The nanobody covers a patch of loops and strands, including the chain's C-terminus, on a DUF3617 family protein from the Telluria group.

Target: MHKLLIFVAGALAFSPPTRADEREWDQLRARYLIHSGSATYPGAPTKMDRALTVVIDGKAAKKIFDLIGPNSSPQCSPDKRDKERRKNGVECIFTAQLDGPKDFHYRCWIGINLRTGDADARIAC

Starting nanobody: QLQLVESGGGLVQAGGSMRLSCAASRNIAGYPVGWHRQAPGKQRELVAKISRTSTDYADSVKGRFTISRDNTKNTVYLQMNSLKVEDTAVYYCAAADIKTLLTYWGQGTQVTVSS

Folding the sequences together gives this model.
């Protein structure tokens, strides 16, 4: 009187365990300006007024735009379909109607006062 | 594309006044606009600029020149008072567009101040 133990040895087609490495840094194409005054109508930087402004377009700008809501009061466009979002050192726009194939629906600026280190998005319209 | 046309230039006696106009081909509310000038043999210089929140002037024109805008007419003005011979130049308007990152320029209007 012996119970037959049946071992079901499944041949697992093992994929190796996924590495714990869960994220990569995204590539970013951006342009920058070192300036005085507004980044939209800039002057040369001075000892007392110097800022870095970085402009970001496309997919990265859309990700930033989606995260900094809600919409701010519009200041920079007469088109009511356009949207603006502002938070301290970040300003983003959504442009509903593009003028050409090089334009982007989403654009963001990141600004830093280089005298103080403060967040400072200097987009004057 | 945005087009800008300057007008109102001409010949004026020193101490006189003149108003320049910059007419835009479309609505420019939300576009910062500047007036620039270039005298013969000199570099173009910013004279005045206007945004939604501020105006700014070159030191050489403070108290004499006033920039203003009428968004219902898509027009920016430069009122020039107490004109000097040194103000003689071609005056250009320029508008900055944050949606294209381009600056659009007019063709210019001549201002000549005689003594």

All structures and outcomes here are computed, not measured. Numbering is sequential along each chain rather than by an antibody scheme, and residues are the binder's unless assigned to the target. Each step modifies the incumbent, the best design so far, and is compared with it.

## Step 1: K49F

What does K49F do in CDR2?

Computed binding goes down. Lysine both rests against target Y41 and hydrogen-bonds to its backbone. Phenylalanine keeps the packing but has no side-chain donor, which probably contributes to the loss. The starting design stays.

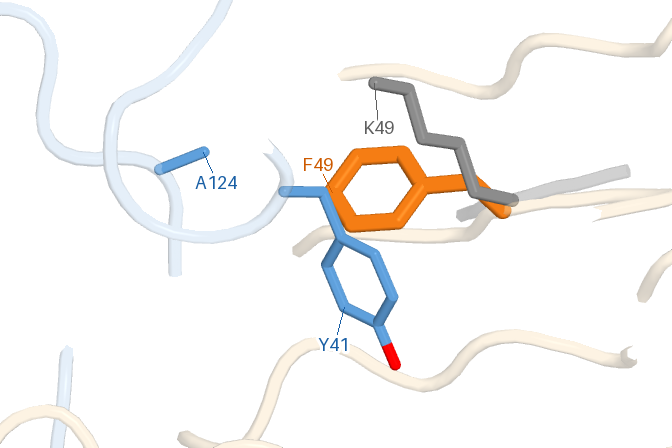
K49F beside target Y41 and A124, with the old side chain gray, the new one orange and target residues blue. Here and below, any dashes link polar atoms that lie close in one sampled model; the discussion ignores those that don't recur across predictions.

## Step 2: R26N, N27T, L101W

How do R26N and N27T in CDR1 fare with L101W in CDR3?

They send computed binding far down and are discarded. Position 26 loses its salt bridge to target D99, while T27 still meets target P78. Tryptophan retains leucine's contact with target R107 but not with target V55. Either loss could matter.

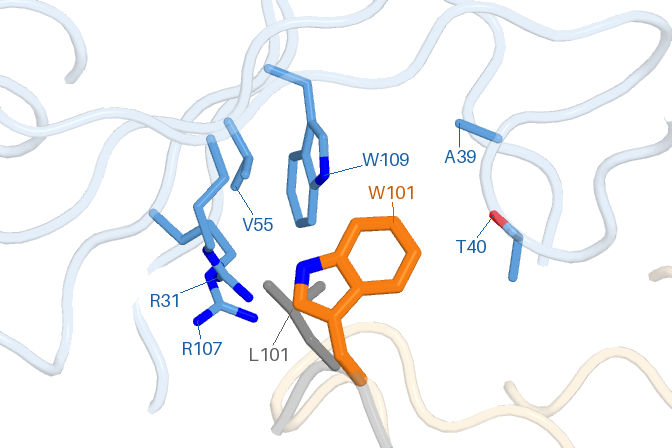
L101W with target V55, R107 and W109.

## Step 3: G30D, Y31T, L101Y

What follows from G30D and Y31T in CDR1, plus L101Y?

Computed binding goes down sharply, and the incumbent stands. Originally G30 and Y31 only graze the target, while L101 lies against target V55 and R107. The variant cannot be placed reliably, so its contacts offer no explanation.

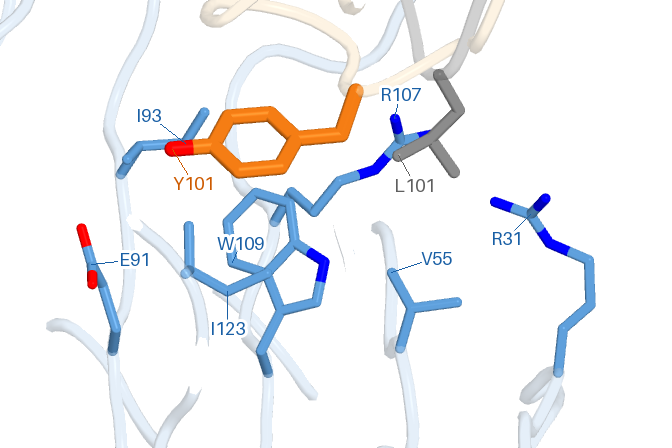
L101Y with target V55, R107 and W109.

## Step 4: Y31D

What does Y31D do alone?

Computed binding goes down, so tyrosine stays. Both residues merely brush target C125. Elsewhere, K49 and K99 lose hydrogen bonds to target Y41 and S77, respectively, suggesting an indirect effect through the shape of CDR1.

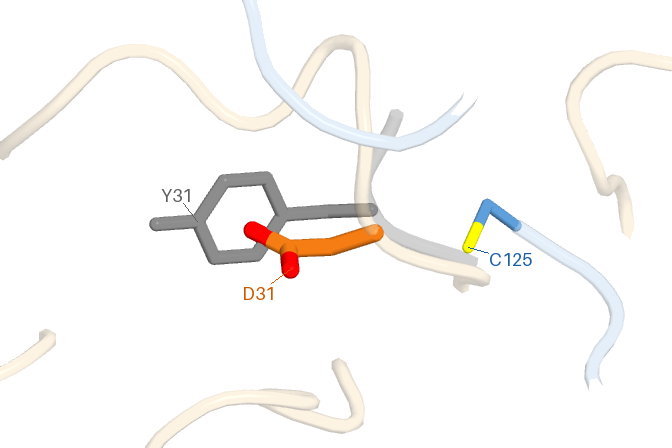
Y31D near target C125.

## Step 5: R26F, G34N, A96V

What if R26F and G34N in CDR1 accompany A96V in CDR3?

The combination takes computed binding down and is dropped. Valine adds packing against target T40, Y41 and C125, and asparagine hydrogen-bonds to the latter two. However, the binder shifts, losing the R26 salt bridge and the hydrogen bonds from H36 and K49 to target Y41. These losses may outweigh the gains.

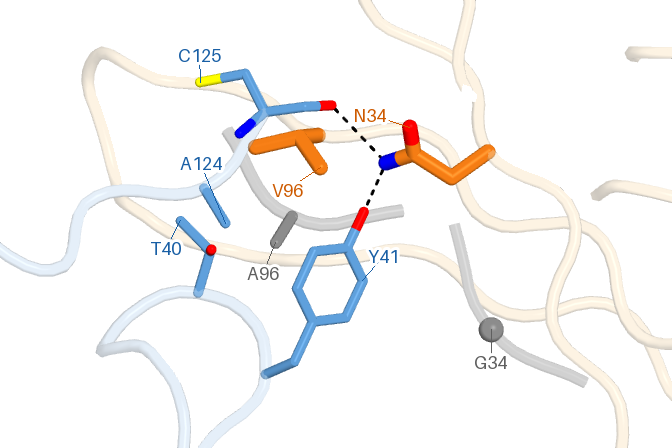
A96V and G34N with target T40, Y41, A124 and C125.

## Step 6: A29V

How does CDR1 respond to A29V?

Computed binding is essentially unchanged, and alanine stays. Alanine skims target P78, and valine skims target C76 as well. Neither packs firmly, which may be why the extra carbons make little difference.

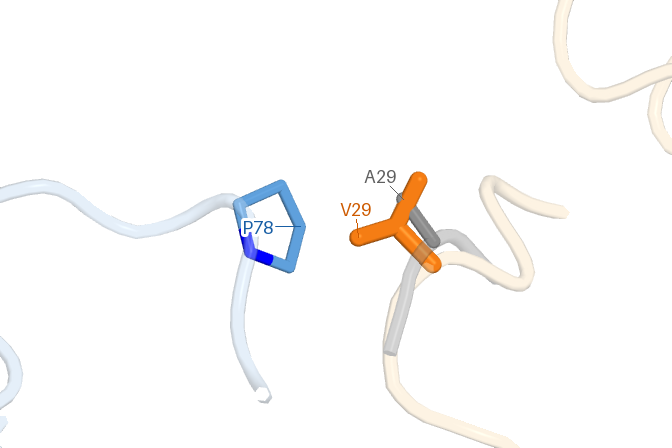
A29V near target P78.

## Step 7: R52H

What is the effect of R52H in CDR2?

Computed binding goes down steeply. Arginine lies against target Q75 and shares a backbone hydrogen bond with target C125. Histidine instead meets target S77 and P78 in a shifted pose, where H36 and K49 lose their hydrogen bonds to target Y41. Arginine, which is retained, seems to help orient the binder.

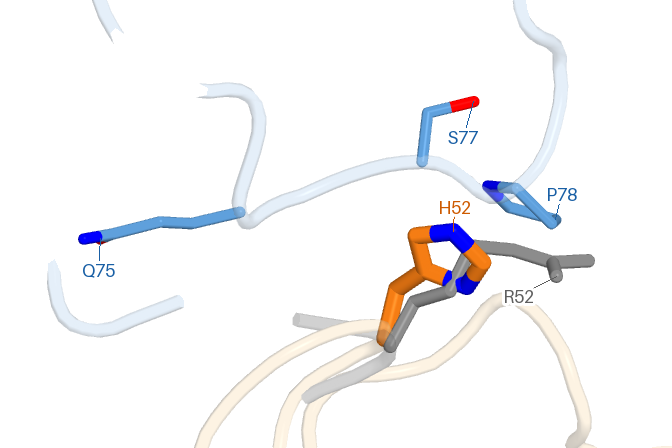
R52H with target Q75, S77 and P78, the old binder overlaid on the new pose.

## Step 8: S51R

Where does the neighboring replacement S51R lead?

It brings computed binding down, so serine remains. Serine hardly reaches the target, whereas arginine engages target Q75 and C125 but approaches the positive target R86. Repulsion is a plausible cost, as is the loss of hydrogen bonds from G34 and H36 to target Y41.

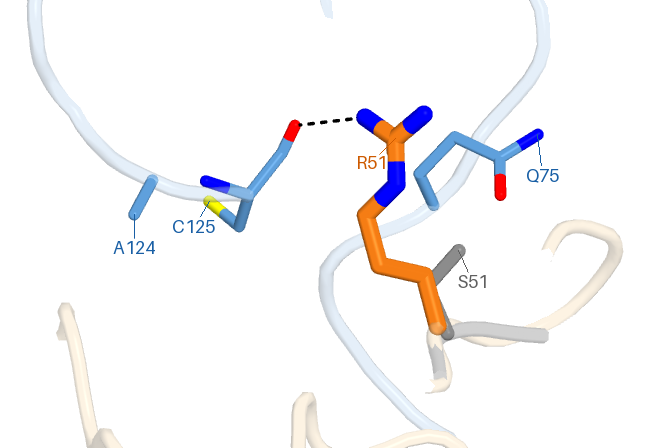
S51R with target Q75, A124 and C125, the old binder overlaid on the new pose.

## Step 9: P32M, V33M, A94V

How do P32M and V33M in CDR1 fare with A94V in CDR3?

Computed binding goes up, and all three enter the incumbent. Proline packs only against target C125, while the long, flexible M32 also reaches target S38, T40, Y41 and A124. V94 and framework L46 now press against target Y41, which M33 scarcely meets, and framework R69 hydrogen-bonds to the backbone of target C125. Fuller packing around the tyrosine is a likely explanation, though this step isolates no single replacement.

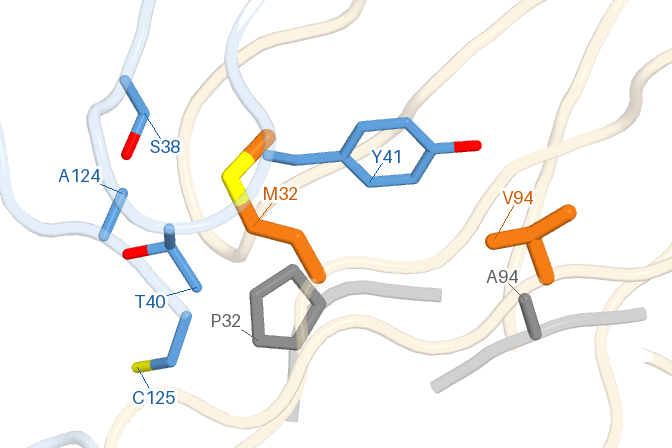
P32M and A94V with target S38, T40, Y41, A124 and C125.

## Step 10: M32P, V94A, K99R

What happens when the reversions M32P and V94A join K99R in CDR3?

Computed binding goes down, and the incumbent holds. Arginine preserves lysine's salt bridge to target D82. Proline gives up target S38, T40 and A124, and alanine falls short of packing against target Y41. Thinner packing may be responsible, but arginine's own effect is unresolved.

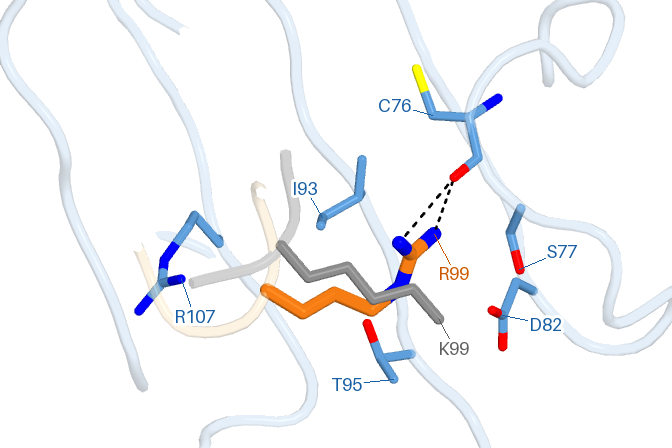
K99R with target C76, D82, T95 and R107.

## Step 11: I98V

What does I98V do in CDR3?

It leaves computed binding about level, and isoleucine stays. Packing against target C76 and I123 gives way to packing against target T40 and C125, apparently an even trade.

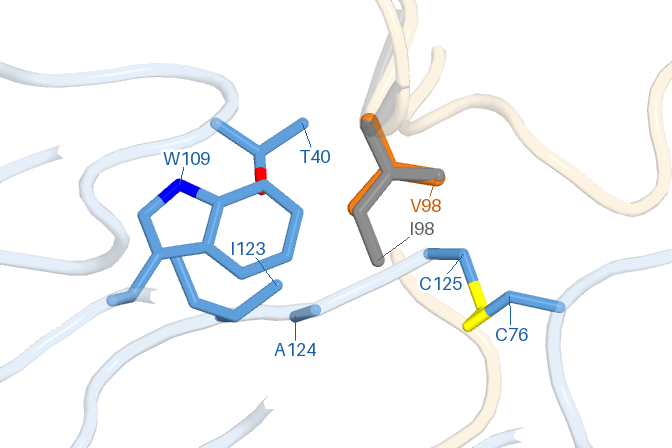
I98V with target T40, C76, I123 and C125.

## Step 12: M32V

How does M32V compare with the incumbent?

Computed binding goes far down. The shorter, branched valine keeps target T40, Y41 and C125 but misses target S38 and A124, and hydrogen bonds from K49 and R69 disappear. This single replacement suggests that methionine's reach matters, and M32 is kept.

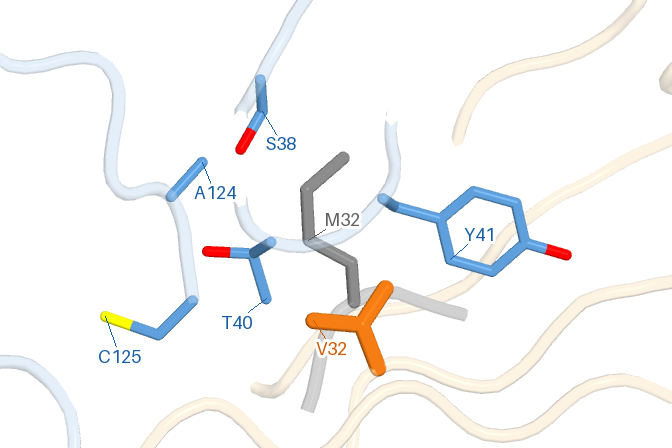
M32V with target S38, T40, Y41, A124 and C125.

## Step 13: M33P

What about M33P, one position along?

It drives computed binding down heavily and is rejected. Neither residue does more than graze target Y41, yet the pose moves, and R26 and N27 lose target D99 and P78. Proline restricts the backbone and lacks an amide hydrogen, so it may distort the support for CDR1.

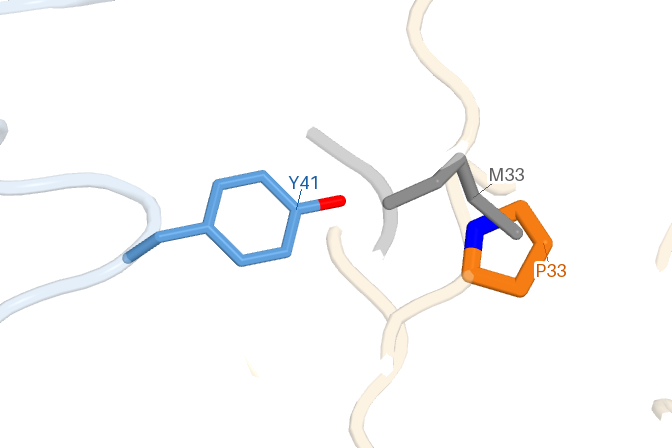
M33P near target Y41.

## Step 14: A29E

What comes of A29E in CDR1?

Computed binding goes down, leaving alanine in place. Both residues make only glancing contacts, including with target P78 and C125, but R69 loses its hydrogen bond to the latter. Since valine is tolerated in the starting design, glutamate's charge or length may be the difficulty.

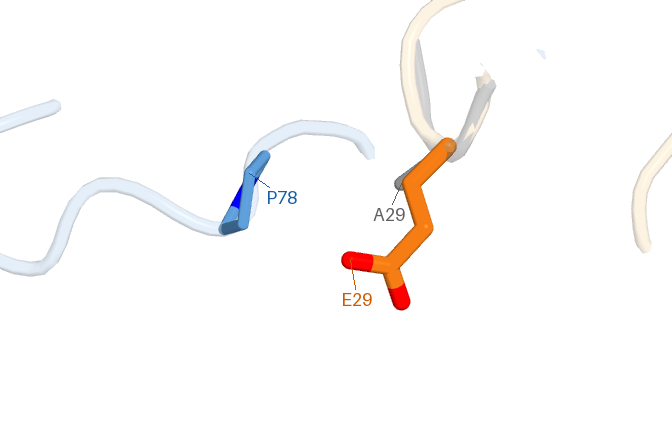
A29E near target P78.

## Step 15: G30A

What does adding a methyl group through G30A do?

Computed binding goes down by a wide margin. Glycine's backbone hydrogen bond with target C76 becomes simple packing, while R26 and N27 lose their partners. The loop probably needs glycine's small size or backbone freedom here, and G30 stays.

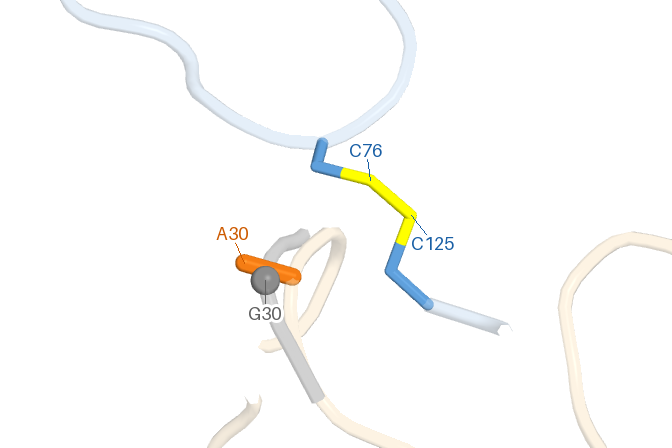
G30A with target C76 and C125.

## Step 16: R26G, N27T, T100G

How do R26G and N27T combine with T100G in CDR3?

Together they take computed binding far down, and none is kept. R26G removes the charge that pairs with target D99. In the incumbent, N27 rests on target P78 and T100 only brushes target R107. No dependable pose emerges for the variant, so the cause remains uncertain.

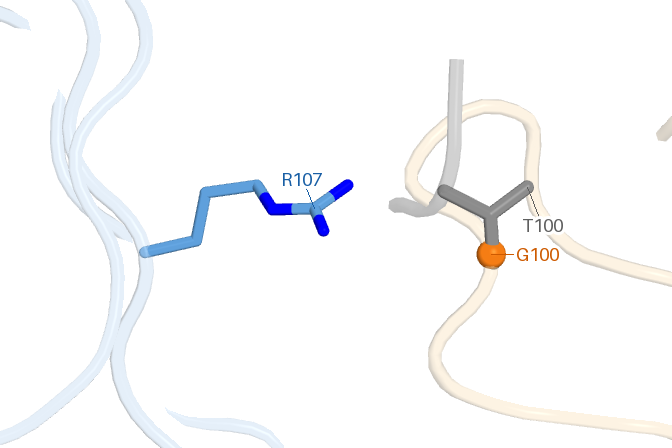
T100G with target R107.

## Step 17: I98K

What results from I98K in CDR3?

Computed binding goes up, and lysine is carried forward. It keeps isoleucine's packing against target C76 and I123, adds target W109 and A124, and forms salt bridges with target E84 and E91. Its hydrocarbon stem appears to suit the nonpolar surface while its charged tip reaches the acids, something neither isoleucine nor valine offers.

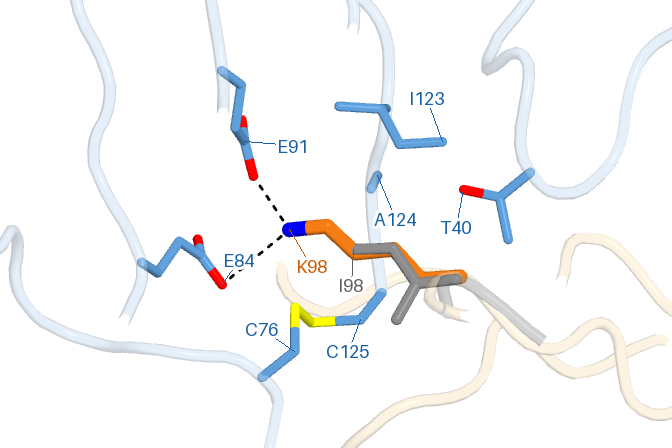
I98K with target C76, E84, E91, I123 and A124.

## What this target wants

The best design carries P32M, V33M, A94V and I98K. Its computed binding is far above that of the start, and its interface is predicted with confidence.

Final nanobody: QLQLVESGGGLVQAGGSMRLSCAASRNIAGYMMGWHRQAPGKQRELVAKISRTSTDYADSVKGRFTISRDNTKNTVYLQMNSLKVEDTAVYYCVAADKKTLLTYWGQGTQVTVSS

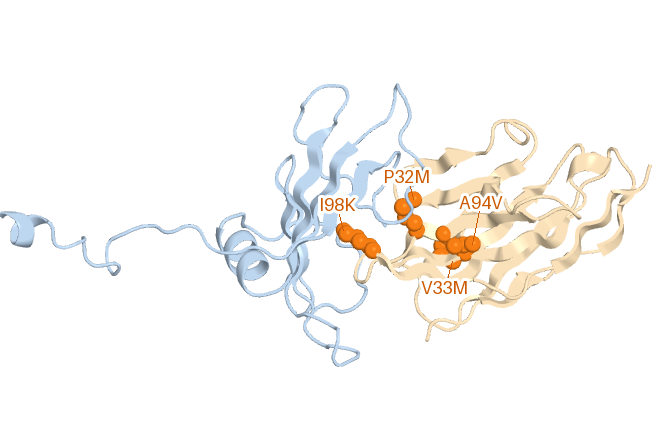
The final complex, with the target pale blue, the binder pale orange and side chains that differ from the start as orange spheres.

The predictions favor surrounding target Y41 with nonpolar side chains at 32, 46, 94 and 96, especially a long methionine at 32, alongside hydrogen bonds from H36 and K49. They also favor positive side chains facing acids: K98 toward target E84 and E91, and R26 and K99 toward target D99. Glycine at 30 and arginine at 52 support backbone hydrogen bonds with target C76 and C125, respectively.

The predictions disfavor valine at 32, phenylalanine at 49, histidine at 52, and arginine at 51 near target R86. Even positions with little direct contact need care, as glutamate at 29, aspartate at 31 and proline at 33 each lower computed binding.